A nanobody against a clostridial MoeA N-terminal and linker domain-containing protein

Target sequence: MDKFIAERDGYAINSKVKEIINKEGYVALRIIDKEKIKICEACPVNAGSVLPQGADTVVSRNKVREYERIILIENNF

Starting nanobody (VHH): QVQLQESGGGLVQAGGSLRLSCTYSGQGFSLYLMGWFRQAPGKERETVATIGTDGGSTQYADAVKGRFTISRDNAKDTVYLEMNSLKPEDTAVYYCASFKLLPDSPVKPNWGQGTQVTVSS

Predicted structure:
């Protein structure tokens, strides 16, 4: 785990979800605000924050659609 | 086995209206994030509108805001897209998709077969 600091405001995720995005164009993840995330989860972060364990990528807020406690990520993030 | 079935597409003149329906034939529809997506020839599939599990959270692509309305009826396991003030650039195959919200897995879309909408000048 080499990346510890958010480059931007957004959602911290595990980049393994890109396999689904590449194949299907979209993926939905559950929003959670904790120090550790599962592959199915996304954590809100601010630029300069330490990423939660299990996250290696930040998706900008303007690249997701947010519903209740879910984000929908599109292939163009 | 078909789980999502779209209907209501067709040919319409610019300025006209259409209502698309998408009926789910499985279990647990009320647990799903639903959406309408479209793909025009030579273009990538794009999001048109999405709706949360209880129907309260809706979001639209900028190109359709104010003209299209997404809604759902969980008693009928159906999601709708009401399209008004249609333009030729709305011409596309329209797809319904469901996102079953699971606690431990990333959620991939389950796609319908699509319905053609053609808007003539």
């Amino acid at each position: 785990m080499d990346k510890f600091i958010a480059e931007r405001d957004g959602y911290a995720i595990n980049s393994k979800v890109k396999e689904i995005i590449n194949k299907e164009g979209y993926v939905a993840l559950r929003i959670i605000d904790k120090e550790k995330i599962k592959i199915c989860e996304a954590c809100p972060v601010n630029a300069g924050s330490v990423l939660p364990q299990g996250a290696d990528t930040v998706v900008s807020r303007n690249k997701v659609r947010e519903y209740e406690r879910i984000i929908l990520i599109e292939n163009n993030f | 086995q078909v789980q999502l079935q779209e209907s209501g597409g067709g040919l319409v003149q610019a300025g006209g209206s259409l209502r698309l329906s998408c009926t789910y034939s499985g279990q647990g529809f009320s647990l799903y994030l639903m959406g309408w997506f479209r793909q025009a020839p030579g273009k990538e599939r794009e999001t048109v509108a999405t709706i949360g599990t209880d129907g309260g959270s809706t979001q639209y692509a900028d190109a359709v805001k104010g003209r299209f309305t997404i809604s759902r009826d969980n008693a009928k396991d159906t999601v709708y897209l009401e399209m008004n003030s249609l333009k030729p650039e709305d011409t596309a195959v329209y797809y319904c998709a469901s996102f079953k919200l699971l606690p431990d897995s990333p959620v991939k879309p389950n796609w319908g077969q699509g319905t053609q909408v053609t808007v003539s000048s």

The site on this MoeA N-terminal and linker domain-containing protein from Clostridia lay mostly on strands. There the target offered the rings of Tyr26 and Tyr67 and the aliphatic side chains of Ala28, Ile70 and Leu72, among charged residues such as Arg30, Arg65 and Glu74. Its helical residues Ile20 and Glu24 and loop residues Lys38, Ile39, Cys40 and Glu68 extended the surface.

The starting nanobody met target Tyr67 with its first two binding loops, CDR1 and CDR2, and target Tyr26 with its framework and CDR3. CDR3 also made a backbone hydrogen bond with target Ala28 and a salt bridge with target Lys38. All structures and binding effects described here were computed, not measured. Each step mutated the nanobody, starting from the best design so far, and was judged against that design.

1. Ser105Glu was predicted to leave binding about the same. Serine and glutamate alike only grazed target Cys40 from this CDR3 position, so the new charge found no partner. Binder Ser57 lost its contact with target Tyr67, and the starting design was retained.

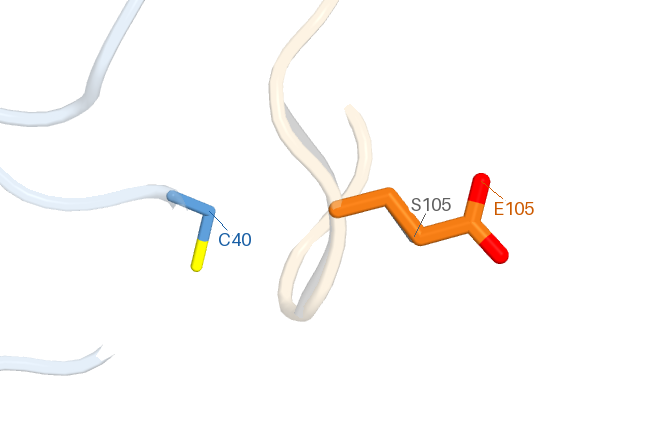
Ser105Glu near target Cys40, with the old side chain in gray, the new one in orange and the target in blue. Only one of the repeated predictions is pictured each time, with dashes for its possible hydrogen bonds; the text goes by what most predictions agree on, which may be fewer bonds.

2. Leu101Ile + Ser105Gly was predicted to diminish binding greatly and was dropped. Binder Leu101 had rested against target Ile70, but the variant could not be placed reliably on the target. Altered branching at 101 or a looser backbone at 105 may have unsettled CDR3; the two effects could not be separated.

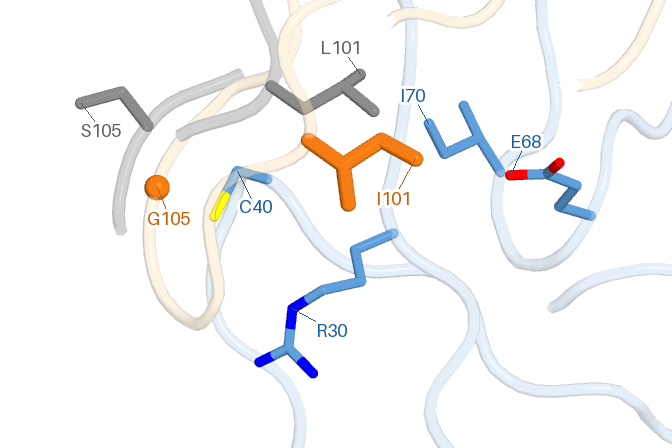
Leu101Ile + Ser105Gly, with target Arg30, Cys40, Glu68 and Ile70.

3. Ser57Ile made no appreciable difference to predicted binding and was not kept. The CDR2 serine had touched target Tyr67, and the larger isoleucine reached target Glu68 as well. Extra hydrocarbon beside a charged residue apparently offered little.

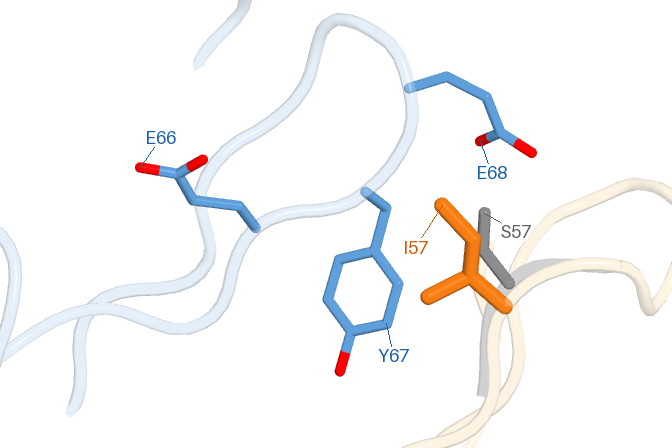
Ser57Ile beside target Glu66, Tyr67 and Glu68.

4. With Gly52Gln + Asp54Glu + Leu101Trp, the nanobody was predicted to bind better, and it became the best design so far. In CDR2, Gln52 lay against target Tyr67, which glycine had scarcely reached. Binder Asp54 had sat near the like charge of target Glu68, whereas Glu54 made no lasting contact, perhaps easing a repulsion. In CDR3, Trp101 lay against target Arg30 instead of Ile70, and aromatic rings generally pair well with arginine. Binder Tyr32 and Leu33 took up contact with target Ile70, while binder Ser57 and Gln59 lost some packing. No single mutation could be credited.

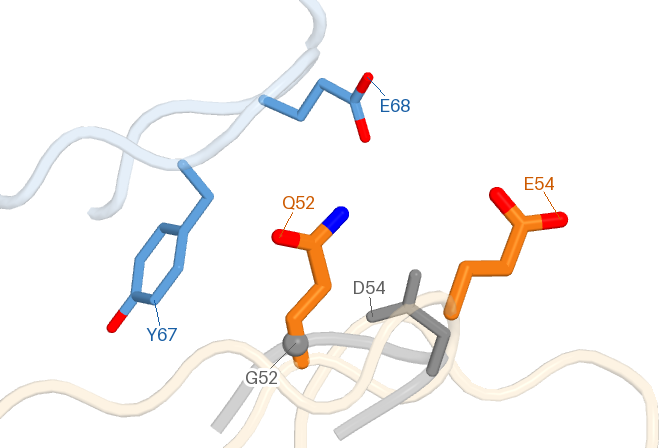
Gly52Gln + Asp54Glu, with target Tyr67 and Glu68.

5. Tyr32Leu + Leu33Asp + Pro106Tyr gave a variant predicted to bind far worse, with no dependable bound structure, and it was discarded. Binder Tyr32 had covered target Ile70, and binder Leu33 had touched target Tyr67, Ile70 and Leu72. Binder Pro106 had nestled among target Val17, Ile20, Leu29, Ile39 and Cys40. A charge on the first nonpolar patch or a bulky ring in the second could plausibly explain the loss.

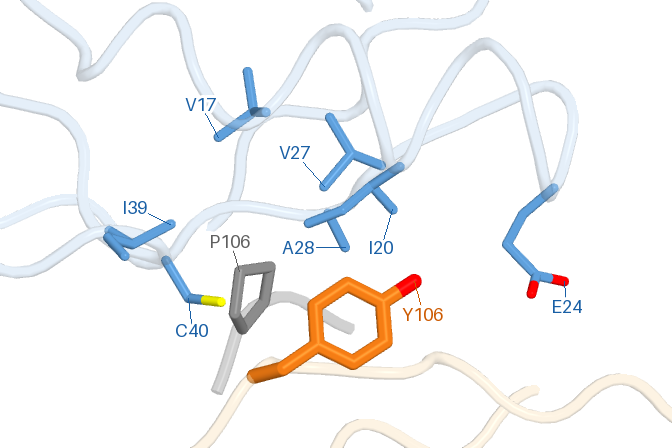
Pro106Tyr among target residues including Val17, Ile20, Ile39 and Cys40.

6. Gln52Leu left predicted binding essentially unchanged. Both side chains leaned on target Tyr67, suggesting that at this stage a nonpolar group of similar size could stand in for the amide. The glutamine stayed.

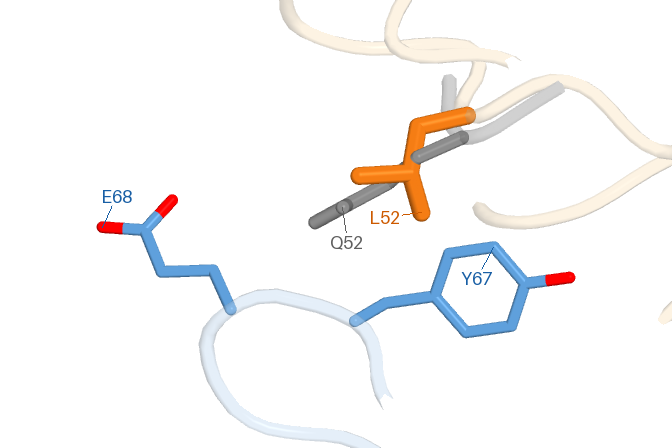
Gln52Leu beside target Tyr67 and Glu68.

7. Tyr32Glu + Thr50Val + Trp101Val was predicted to diminish binding and was set aside. Binder Glu32 kept contact with target Ile70 and formed a salt bridge with target Arg30. However, binder Val50 lacked the hydroxyl needed to keep threonine's hydrogen bond to target Tyr67, and the small Val101 in CDR3 hardly reached target Arg30. The new ion pair seemingly did not repay these losses.

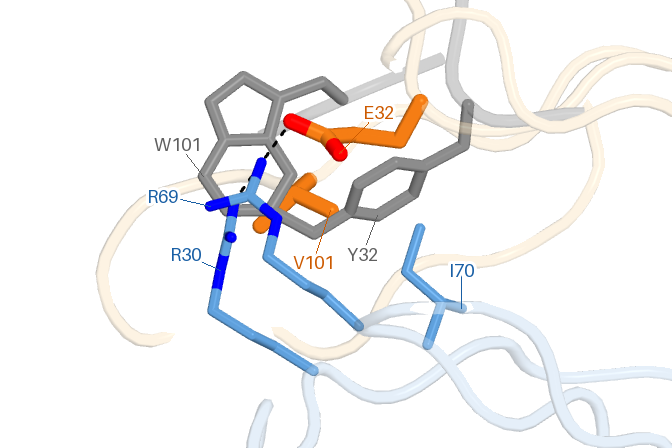
Tyr32Glu + Trp101Val, with target Arg30, Arg69 and Ile70.

8. The Pro109Asn variant was predicted to bind worse, so proline was retained. Its ring had rested on target Glu24 and Tyr26. Asparagine hydrogen-bonded to that glutamate and to the tyrosine's backbone but gave up the packing against the tyrosine. Although other CDR3 residues gained contacts, binder Pro106 lost target Ile20, Leu29 and Ile39, which suggested that a rigid residue at 109 helped seat the loop.

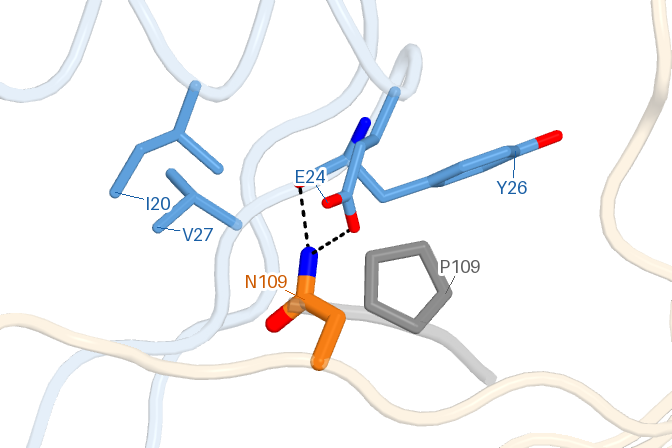
Pro109Asn, with target Ile20, Glu24, Tyr26 and Val27.

9. Pro106Gly was predicted to diminish binding sharply and was rejected. The proline had fitted against target Val17, Ile20, Leu29, Ile39 and Cys40, and without it no trustworthy complex emerged. Glycine removes both nonpolar surface and backbone restraint, and either may have mattered.

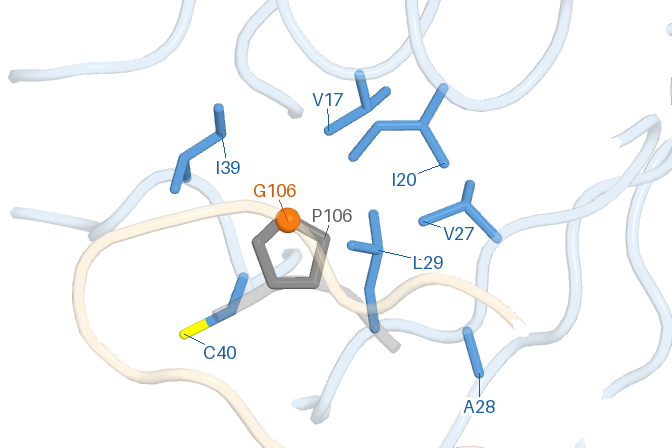
Pro106Gly among target residues including Val17, Ile20, Leu29, Ile39 and Cys40.

10. After Tyr32Phe + Leu33Thr + Asp104Ser, the nanobody was predicted to bind far worse, and none of the mutations was kept. Its position on the target was uncertain. Serine could not preserve the salt bridge from binder Asp104 to target Lys38, and threonine was probably a poor substitute for leucine against target Tyr67, Ile70 and Leu72. The cost of each, and of removing the hydroxyl from binder Tyr32, remained unresolved.

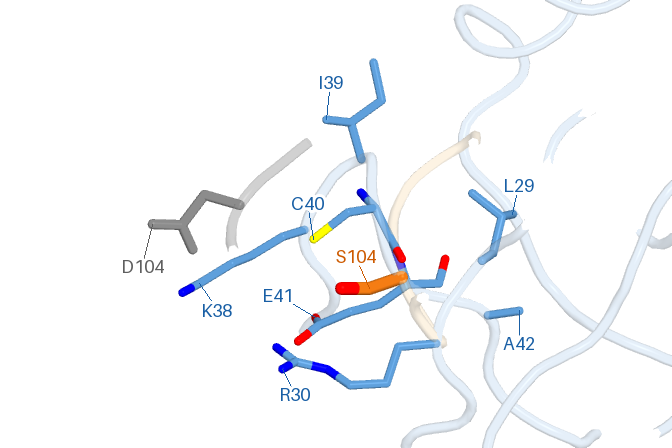
Asp104Ser, with the variant overlaid on the earlier design's pose, near target residues including Lys38, Ile39 and Cys40.

11. Lys108Val was predicted to boost binding and was carried forward. The CDR3 lysine had only brushed target Ile20, Glu24 and Tyr26, whereas valine settled against Glu24. A compact side chain may have fitted better than a flexible one that formed no salt bridge. Elsewhere, binder Gln59 regained target Arg65, while binder Leu33, Thr47 and Pro109 lost contacts with target Ile70, Tyr26 and Glu24, respectively.

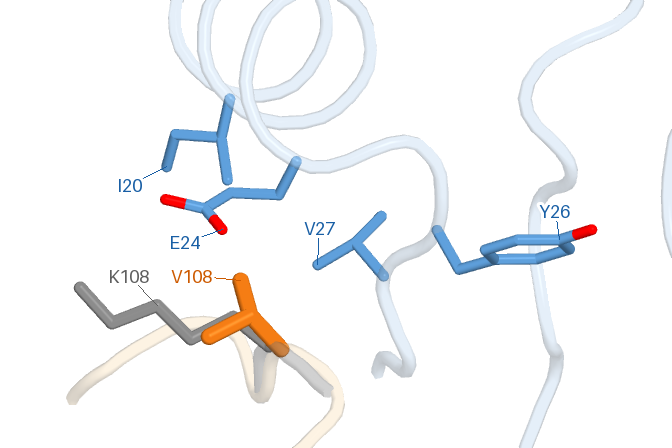
Lys108Val, with target Ile20, Glu24, Tyr26 and Val27.

12. Tyr32Val was predicted to bind about as well as the best design so far and was not adopted. Valine preserved the contact with target Ile70, and binder Trp101 renewed its packing on target Arg30. An aromatic ring at this CDR1 position thus seemed dispensable in this design.

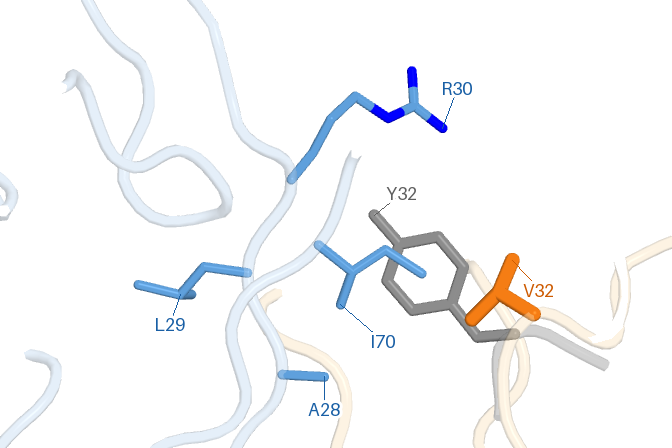
Tyr32Val, with target Ala28, Leu29, Arg30 and Ile70.

13. Val107Ser produced a nanobody predicted to bind better, which became the best design so far. Both residues touched target Ala28 and shared a main-chain hydrogen bond with it, so the local contacts did not explain the gain. Packing was gained between binder Phe99 and target Ala28 and between binder Trp101 and target Arg30, hinting that the smaller residue let CDR3 settle more closely.

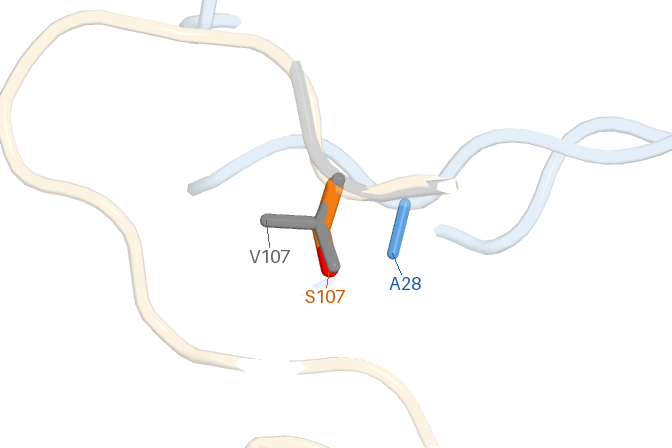
Val107Ser beside target Ala28.

14. Tyr32Arg + Thr50Ile was predicted to diminish binding and was not retained. Binder Tyr32 had by now hydrogen-bonded to target Arg30 while lying against it and Ile70; arginine held neither, possibly repelled by the like charge. Binder Ile50 reached target Leu72 but forfeited the hydrogen bond to target Tyr67, as valine had in step 7. Among other rearrangements, binder Gln52 came off that tyrosine. Either mutation could have been responsible.

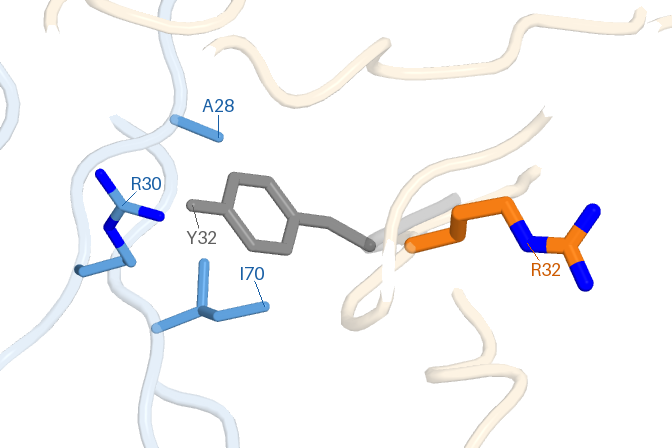
Tyr32Arg, with target Ala28, Arg30 and Ile70.

15. The Tyr32Arg + Ser57Gly + Gln59Phe variant was predicted to bind far worse and was discarded. Neither Arg32 nor Gly57 of the binder held a stable contact. Binder Phe59 still lay on target Arg65 and Tyr67 but could not reproduce glutamine's hydrogen bond to the backbone of target Glu66. The nanobody also moved on the site, and its Tyr60 and Leu102 lost backbone hydrogen bonds to target Arg65 and Arg30, respectively. The polar contacts removed may have helped fix its orientation.

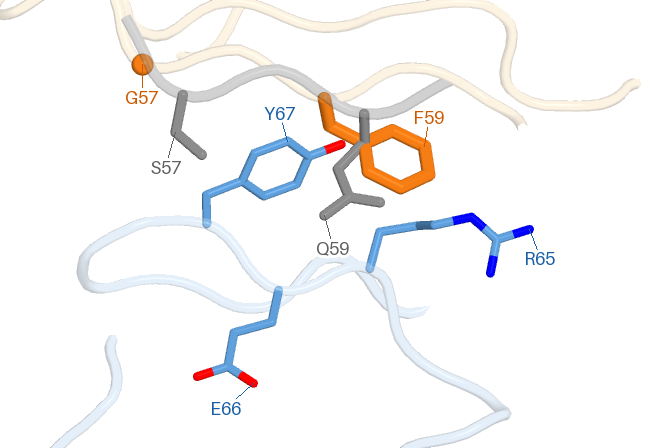
Ser57Gly + Gln59Phe, with target Arg65, Glu66 and Tyr67.

16. Thr50Asp was predicted to diminish binding severely, and threonine stayed. It had both touched and hydrogen-bonded to target Tyr67, whereas the variant yielded no reliable binding geometry. A likely cause was the cost of stripping water from a carboxylate beside target Tyr67 and Leu72.

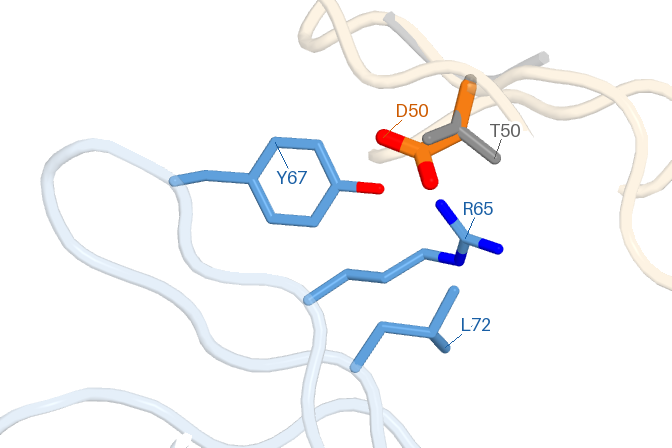
Thr50Asp, with the variant overlaid on the earlier design's pose, near target Arg65, Tyr67 and Leu72.

17. Ser57Arg + Ser105Glu was predicted to boost binding, and both mutations were kept. Binder Arg57 lay against target Tyr67, which serine had only skimmed, and binder Gln52 gained packing on target Glu68. Binder Glu105, like serine, hardly met target Cys40. Its neutral result in step 1 pointed toward the arginine, although that was never tried alone. Since isoleucine had also packed here without benefit, positive charge near target Glu66 and Glu68 may have helped, though no salt bridge appeared.

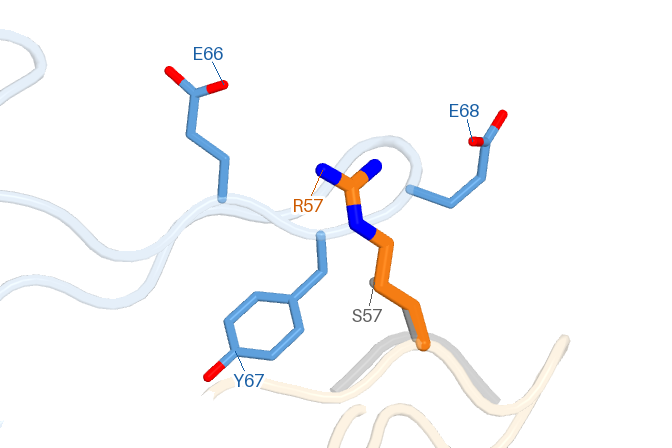
Ser57Arg beside target Glu66, Tyr67 and Glu68.

18. With Gln52Met, the nanobody was predicted to bind worse, so glutamine remained. It had touched target Tyr67, Glu68 and Ile70 and hydrogen-bonded to the Glu68 backbone; methionine kept only the tyrosine contact. Binder Thr50 and Gln59 also lost packing. Leucine had been tolerated in step 6, perhaps because glutamine had not yet acquired these additional contacts.

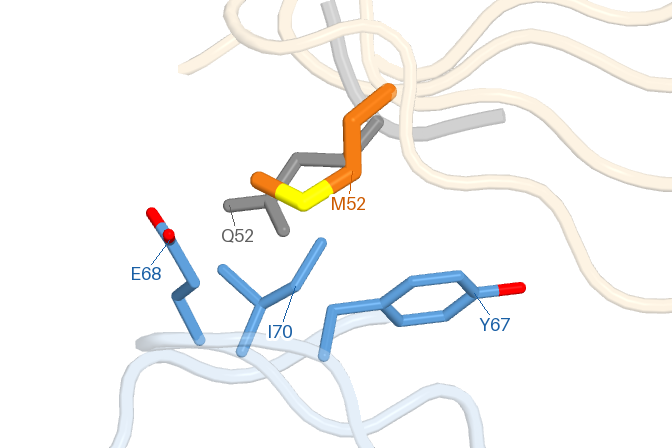
Gln52Met, with target Tyr67, Glu68 and Ile70.

19. Lys100Gln had little effect on predicted binding and was not kept. Neither side chain engaged the target steadily from this CDR3 position, and the loss of contact between binder Leu33 and target Leu72 carried no evident cost.

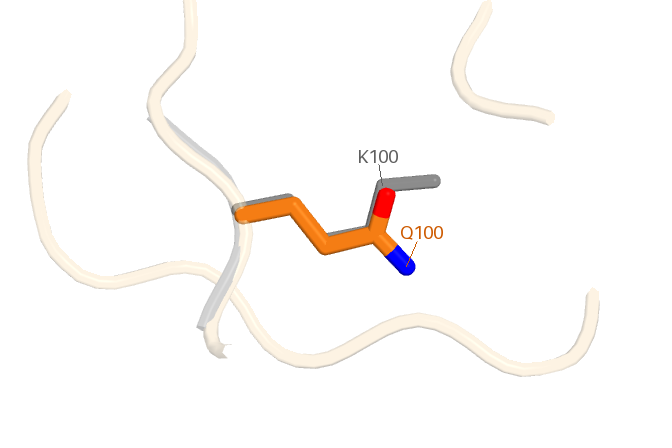
Lys100Gln, with no target residue near enough to be shown.

The best design overall came from step 17 and was predicted to bind far better than the starting nanobody. It carried Gly52Gln + Asp54Glu + Ser57Arg + Leu101Trp + Ser105Glu + Val107Ser + Lys108Val.

Final nanobody: QVQLQESGGGLVQAGGSLRLSCTYSGQGFSLYLMGWFRQAPGKERETVATIQTEGGRTQYADAVKGRFTISRDNAKDTVYLEMNSLKPEDTAVYYCASFKWLPDEPSVPNWGQGTQVTVSS

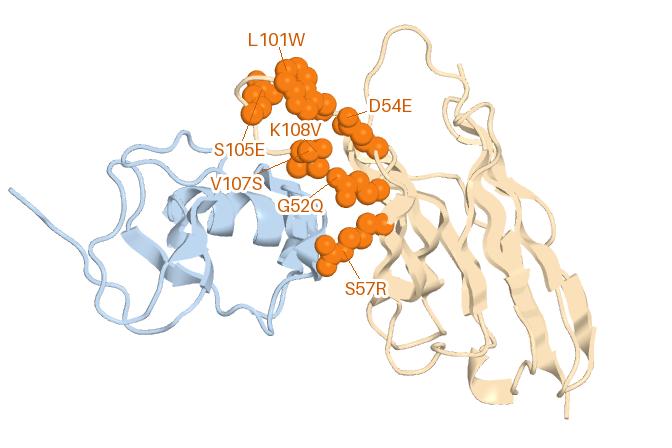
The final complex, with the target in pale blue, the nanobody in pale orange and its mutated side chains as orange spheres.

Around target Tyr67, the predictions favored a binder that combined packing with hydrogen bonds: a small, neutral hydroxyl residue at 50, glutamines at 52 and 59 to reach the target backbone, a nonpolar leucine at 33 and probably arginine at 57. Target Tyr26 was covered by binder Phe37, Phe99, Pro109 and Trp111, of which only the proline was tested, and it was preferred to asparagine.

Along the binder's CDR3, the predictions favored proline at 106 against the target's nonpolar patch, a small serine at 107 and a compact valine at 108. The favored design also met target Arg30 with aromatic residues at 32 and 101, and target Lys38 with aspartate at 104, although no step showed these to be individually necessary. The predictions argued against aspartate at 50 and against replacing either proline. Less directly, from combined mutations, they disfavored polar residues at 33, arginine at 32, and trading the hydrogen bonds at 50 or 59 for purely nonpolar contact.